# Nanobody mutations against a START-like domain

The target is a START-like domain-containing protein from the Bacteroidota/Chlorobiota group.

Target sequence: MKTKFDIEYSITASPQLLYQYISTPSGLTEWFADDVNSRGEFFTFIWGDSEEKAKLVTKKSDEKVKFRWLDEDDAETEYFFELRIVLDELTKDVILLVTDFAEDDEIKDQTQLWDNQISDLKKILGSA

Starting nanobody, numbered sequentially: QVQLQESGGGLVQAGGSLRLSCAASGTISKKEALGWYRQAPGKQREWVAGIFSSGSAYYADFVKGRFTISRDNAKNTVFLQMNSLKPEDTAVYYCNRIGPGGGSLSNPWGKGTQVTVSS

This is the structural model for those sequences.
Amino acid sequence: MKTKFDIEYSITASPQLLYQYISTPSGLTEWFADDVNSRGEFFTFIWGDSEEKAKLVTKKSDEKVKFRWLDEDDAETEYFFELRIVLDELTKDVILLVTDFAEDDEIKDQTQLWDNQISDLKKILGSA
Amino acid sequence: QVQLQESGGGLVQAGGSLRLSCAASGTISKKEALGWYRQAPGKQREWVAGIFSSGSAYYADFVKGRFTISRDNAKNTVFLQMNSLKPEDTAVYYCNRIGPGGGSLSNPWGKGTQVTVSS
């Protein structure tokens, strides 16, 4: 049974630009997966020889996206990941909140993976 | 799907060394890591180390510099050099992919390779 966990990242970018990179196939292909295809709300994420299907179940412009993983029969599972943009009211800093699920023995390595991917995203946003 | 096969385990005296290998067939994404895990009898599996295609390596706290993970991208192989082995390192060691979307993505666990450290 997988455990839900959250990670926060400070991002130097407008919410609108960040949203484009977390909500679109072309944006996600830049930092998250090797390739991303969609048809309607159904997304296919490709890493090497692996293909993972998800349904975009929540989409709020400039705020958040939530992707629910599908099983091999294309049925929705209880597991998802969520990317949420929060503007800090005091500092005007942009925060990216990541919600994901992993086995207890995999949360630390999943966190390292997110750290690496978000580092790539930050580099892309810094050059835009 | 990526096939992963562990090897290199064995019986060794405390203070000794072993080098584990994880040979991968198929394509591993540059946006993923490969990792080592271990499971002692009656205990929960625990993460040991991970490595990205860039060569950036990450370790569990209990490793304390005794283990080194490395990879040969041309051979699609990841290694775990284990030095200063202790009886508490006795476990079956597994390798697997570390990818986004929760844990070991679609890859099942292999049989692993047994490491036994005698005092």

All structures and binding outcomes here are computed predictions, not assay measurements.

## A33L and G99A

Binder A33 in CDR1 grazes target L113, and G99 in CDR3 makes a backbone hydrogen bond to target Q110. What does enlarging both do?

Result: The pair is expected to help greatly and becomes the best design so far. L33 packs against target D109 and L113, while A99 keeps the bond and reaches target W47. Both probably fill spare room, though their shares cannot be separated.

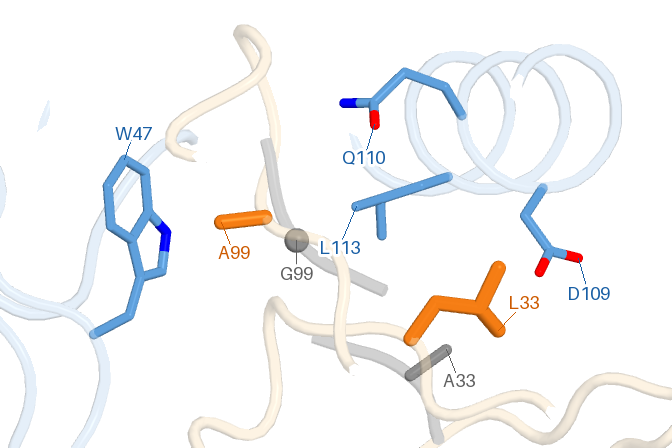
G99A and A33L near target W47, D109, Q110 and L113, with old side chains gray, new ones orange and target residues blue. Only one of the repeated predictions is pictured each time, with dashes for its possible hydrogen bonds; the text goes by what most predictions agree on, which may be fewer bonds.

## N96R, I98Y, P100W and L105Y

In CDR3, N96 hydrogen-bonds to target E106, and I98 lies along target E106, D109, Q110 and L113. P100 rests on target F32, W47 and L113, and L105 on target W69 and Y79. How do larger residues fare?

Result: They are predicted to be very damaging. R96 forms a salt bridge, and Y98 and W100 add contacts, but Y105 has no steady partner. The added bulk may displace the loop.

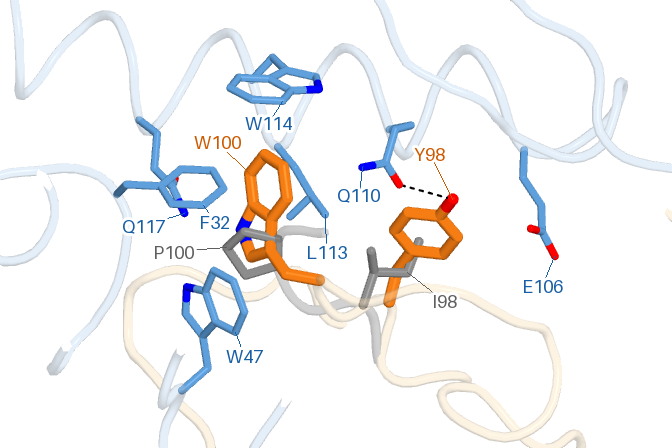
P100W and I98Y near target F32, W47 and Q110, with the old binder laid onto the new pose.

## E32Q and P100H

Binder E32 shares target W47 with P100. What if the acid becomes an amide and proline becomes histidine?

Result: This is expected to hurt. Q32 stays on target W47, and H100 adds hydrogen bonds to target Q110 and Q117, but binder Q1 loses target S50 and E51. Proline's rigidity may matter more than extra contacts.

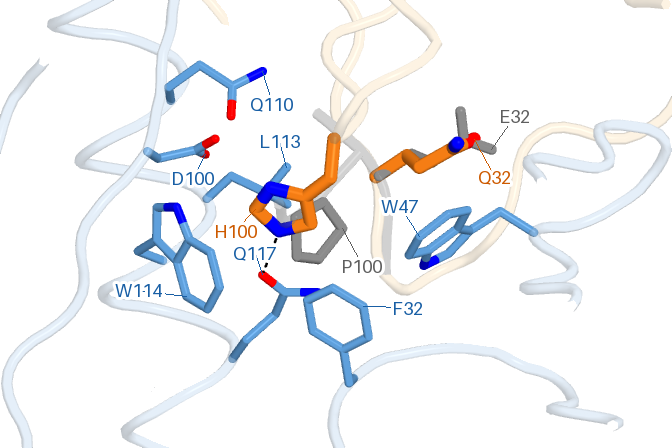
P100H and E32Q near target F32, W47, Q110 and Q117.

## G103I and S104A

Binder G103 brushes target E52 and W69, and S104 brushes target K2. How do nonpolar replacements do?

Result: The design is expected to hurt binding badly. I103 meets target K2, F101 and A102, and A104 meets target W69, while binder V2 and L33 lose contacts. The loop may need glycine's flexibility at 103.

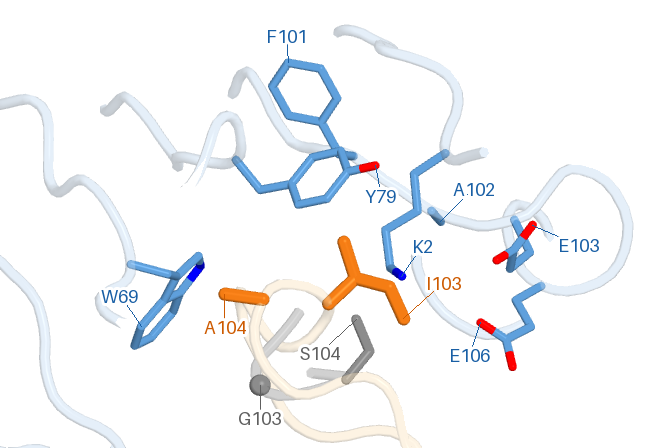
G103I and S104A near target K2, W69 and F101, with the old binder laid onto the new pose.

## E32D and P100I

Binder E32 and P100 both lean on target W47. What about a shorter acid and a branched hydrocarbon?

Result: The combination is predicted to be highly damaging. D32 hardly reaches target W47, and I100 exchanges target L113 for W114 and Q117. Lost reach or a looser loop could be responsible.

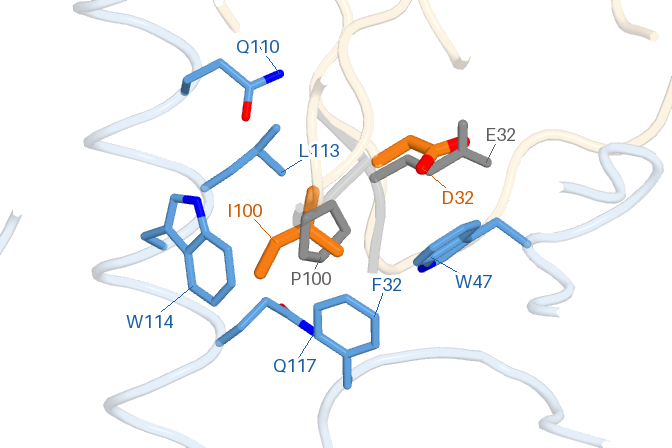
P100I and E32D near target F32, W47, L113 and W114.

## E32L, L33Y, P100V and S106Y

Binder E32, L33 and P100 cover target F32, W47, D109 and L113 between them, while S106 hydrogen-bonds to target E52. What follows from replacing all four?

Result: These mutations are expected to hurt severely. No reliable binding arrangement emerges, so contacts cannot identify the cause.

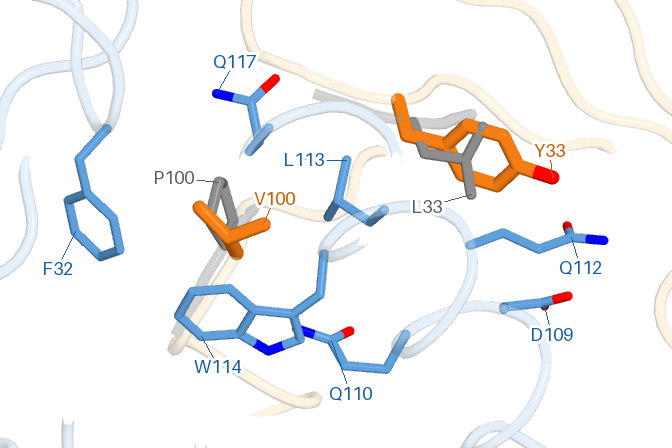
P100V and L33Y near target F32, D109 and L113.

## Y58N and I98V

Binder Y58 in CDR2 rests on target Q112, and I98 touches the target helix from E106 to L113. What does shrinking both do?

Result: Shrinking them is predicted to be damaging. N58 hydrogen-bonds to target Q112, but V98 retains only target D109, suggesting that position 98 needs reach.

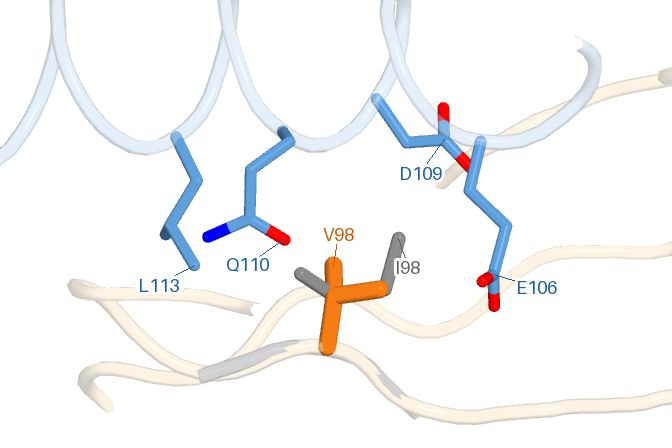
I98V near target E106, D109, Q110 and L113.

## G26Y and L33Y

Binder G26 skims target D49, and L33 sits against target D109 and L113. How does tyrosine fare at both CDR1 positions?

Result: The tyrosines are expected to hurt greatly, and the complex cannot be modelled with confidence. Both designs containing Y33 behave this way, hinting at crowding, although neither isolates it.

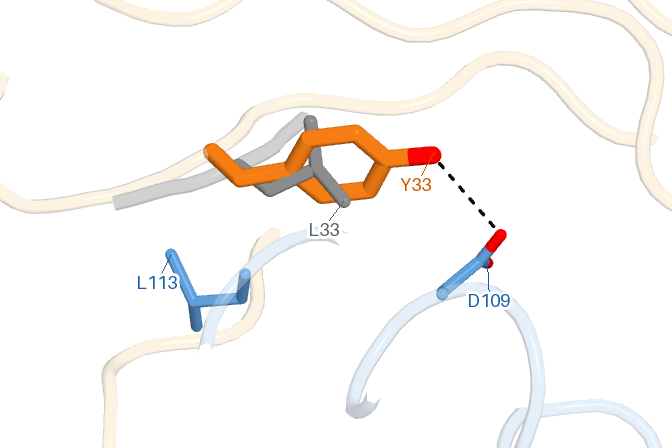
L33Y near target D109 and L113.

## G50D and Y58F

In CDR2, G50 lies just within reach of target D109, and Y58 contacts target Q112. What comes of adding an acid and removing a hydroxyl?

Result: The changes are predicted to be damaging. F58 keeps its contact, but D50 puts negative charge beside target D109, and the binder's framework loses contacts. Repulsion is the likely cause.

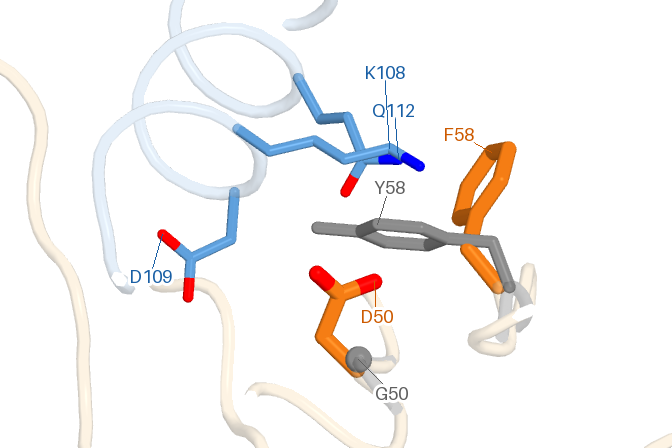
Y58F and G50D near target K108, D109 and Q112.

## Y58W and S106F

Binder Y58 touches target Q112, and S106 hydrogen-bonds to target E52. What do larger, aromatic side chains do here?

Result: They are predicted to be tolerated, with no clear gain, so the best design so far stands. W58 adds a hydrogen bond to target D109, while F106 trades its bond to target E52 for packing. These effects may cancel.

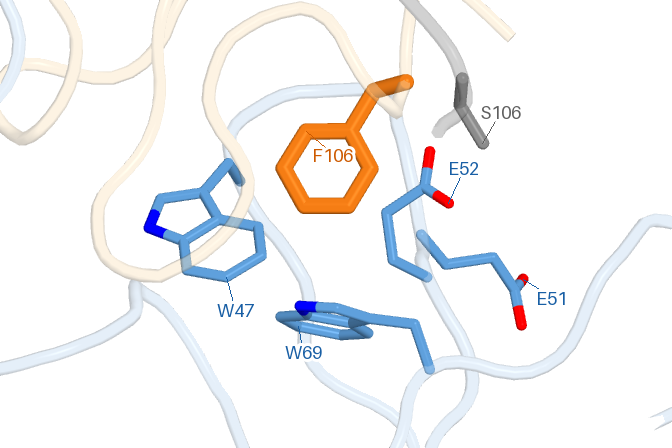
S106F near target W47, E51, E52 and W69.

## K30S and S104G

Binder K30 has no steady partner, and S104 only grazes target K2. Does trimming them matter?

Result: Trimming is predicted to be advantageous, and this becomes the best design so far. S30 remains free and G104 makes only light contacts, but binder G103 and L105 gain backbone hydrogen bonds to target Q110 and K2, respectively. Glycine may let CDR3 settle better, though K30S could contribute.

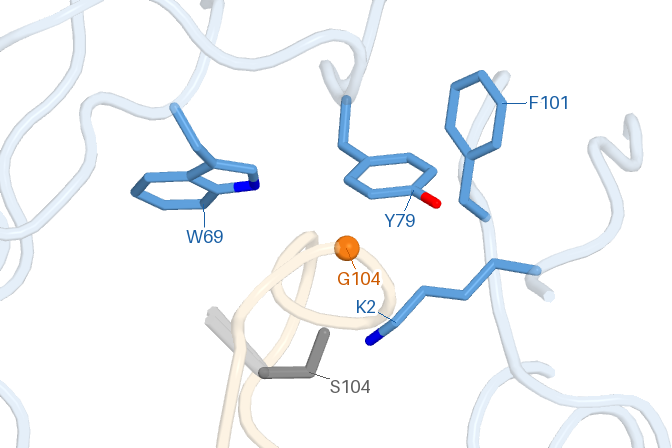
S104G near target K2, W69, Y79 and F101, with the old binder laid onto the new pose.

## T27Y and G102L

Binder T27 hydrogen-bonds to target D49 through both backbone and side chain, while G102 brushes target W69, D100 and Q110. What does extra bulk do?

Result: It is expected to hurt. Y27 lacks the side-chain bond, and L102 packs on target W47, E52 and W69 while binder G103 loses its bond to target Q110. The packing apparently fails to compensate.

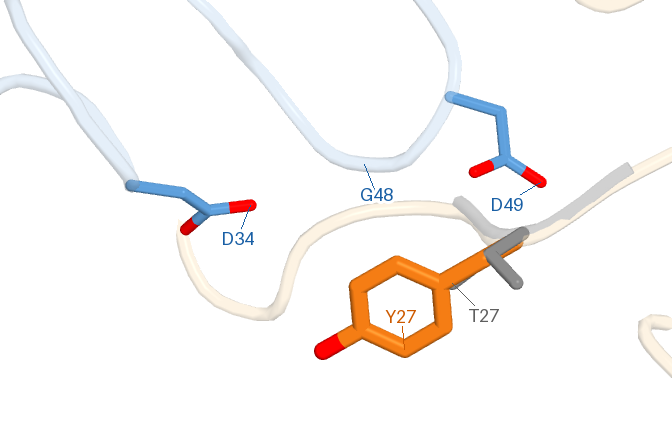
T27Y near target D34, G48 and D49.

## K31R, P100G, G104T and L105P

Binder K31 forms a salt bridge with target D34, and P100 packs against target F32, W47, L113 and Q117. G104 and L105 lie by target K2 and W69. How does replacing them fare?

Result: The set is predicted to be damaging. R31 swaps the salt bridge for bonds to the target backbone, and G100 gives up proline's packing, both plausible costs. T104 and P105 contact target W69.

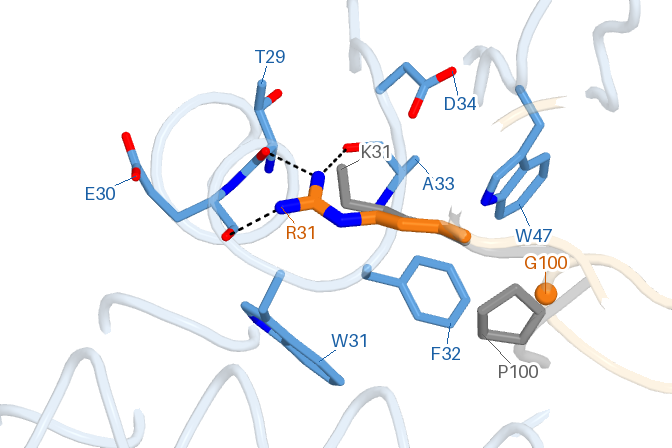
K31R and P100G near target E30, F32, A33, D34 and W47.

## K31T, N96K, P100V and G101R

Binder K31 pairs with target D34, N96 bonds to target E106, P100 covers target F32 and W47, and G101's backbone bonds to target W69. What happens as positive charge moves into CDR3?

Result: This design is expected to hurt substantially. K96 and R101 form salt bridges with target E106 and E52, but R101 also approaches positive target K2. T31 loses target D34 and V100 loses target W47, so several costs may combine.

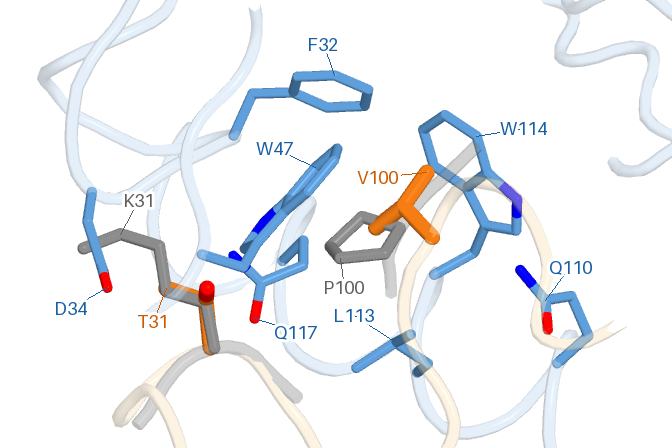
K31T and P100V near target F32, D34 and W47.

## S29G, I98S, P100E and G103F

Binder S29 hydrogen-bonds to target D34, I98 and P100 share target L113, and G103's backbone bonds to target K2 and Q110. What do these four replacements bring?

Result: They are predicted to be severely damaging, with no dependable model of the complex. An acid in proline's largely nonpolar site is one possible cause.

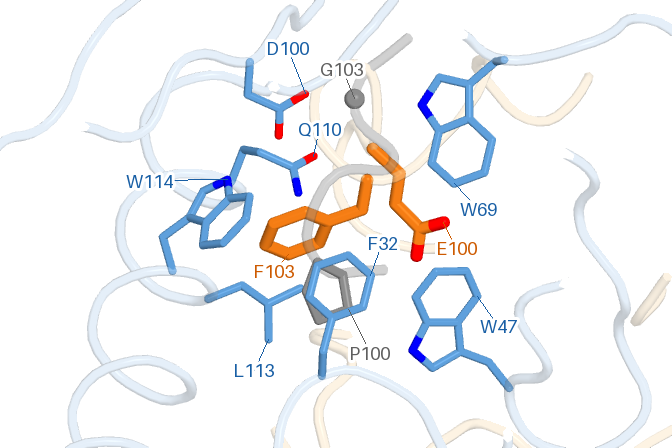
G103F and P100E near target F32, W47 and W69, with the variant laid onto the earlier design's pose.

## L33F and G103I

Binder L33 contacts target D109 and L113, and G103 bonds to target K2 and Q110. How do larger hydrophobic residues fit?

Result: The pair is expected to hurt considerably. F33 loses target L113, and I103 packs on target E52 without glycine's backbone bonds. Again, these positions seem to have little room for bulk.

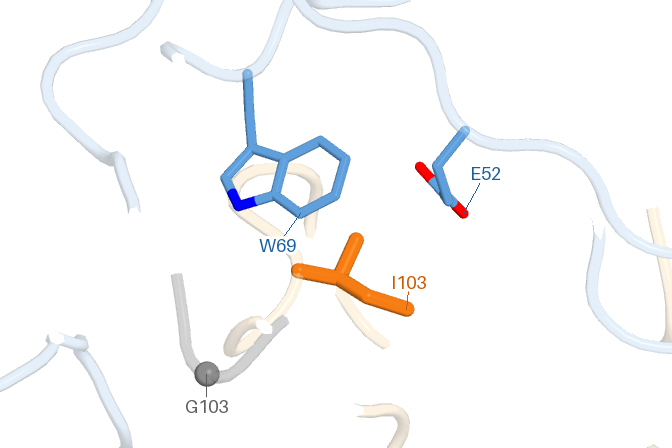
G103I near target E52 and W69, with the old binder laid onto the new pose.

## E32Y, F52L, I98R and G102S

Binder E32 touches target W47, F52 touches target Q112, L113 and N116, and I98 touches target D109, Q110 and L113. G102 skims target W69, D100 and Q110. What does this combination do?

Result: It is predicted to be advantageous and becomes the best design so far. Y32 packs on target W47 and hydrogen-bonds to its backbone. R98 forms a salt bridge with target E106 and a hydrogen bond with target Q110. L52 keeps target L113 and N116, and S102's contacts stay light. Arginine plausibly suits this acidic helix, but no mutation is isolated.

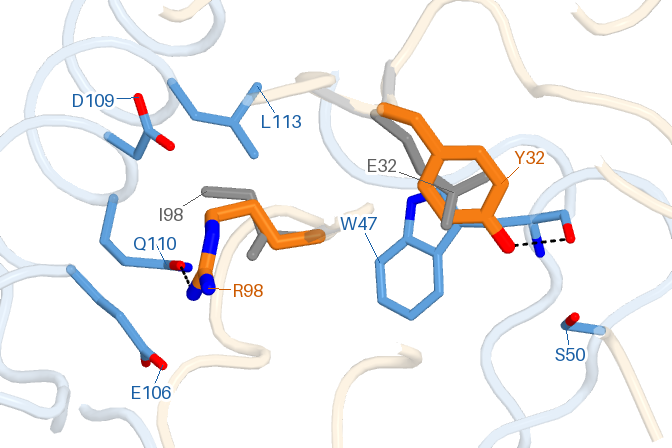
I98R and E32Y near target W47, E106, D109 and Q110.

## What the target wants from a binder

The overall best design carries K30S, E32Y, A33L, F52L, I98R, G99A, G102S and S104G. It has a confidently modelled interface and is predicted to bind far better than the start.

Final sequence: QVQLQESGGGLVQAGGSLRLSCAASGTISSKYLLGWYRQAPGKQREWVAGILSSGSAYYADFVKGRFTISRDNAKNTVFLQMNSLKPEDTAVYYCNRRAPGSGGLSNPWGKGTQVTVSS

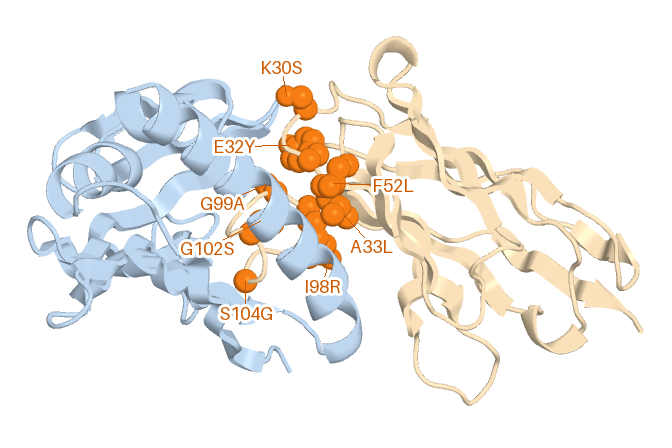
The final complex, with the target pale blue, the binder pale orange and changed side chains as orange spheres.

Although mutations were always tried in groups, the predictions favor a consistent pattern. Around target F32, W47 and L113, they favor close packing from binder tyrosine 32, leucine 33, alanine 99 and proline 100. Along the target's acidic helix, they favor arginine 98 and framework R45, with framework Y37 and W47 bonding to target D109. Binder T27, S29 and K31 supply polar partners for target D49 and D34, and glycines 101, 103 and 104 appear to let CDR3 lie close to target K2 and W69.

The predictions argue against replacing binder P100 or K31, putting aromatics at 33 or bulk at 103, shortening 98, and placing an acid beside target D109.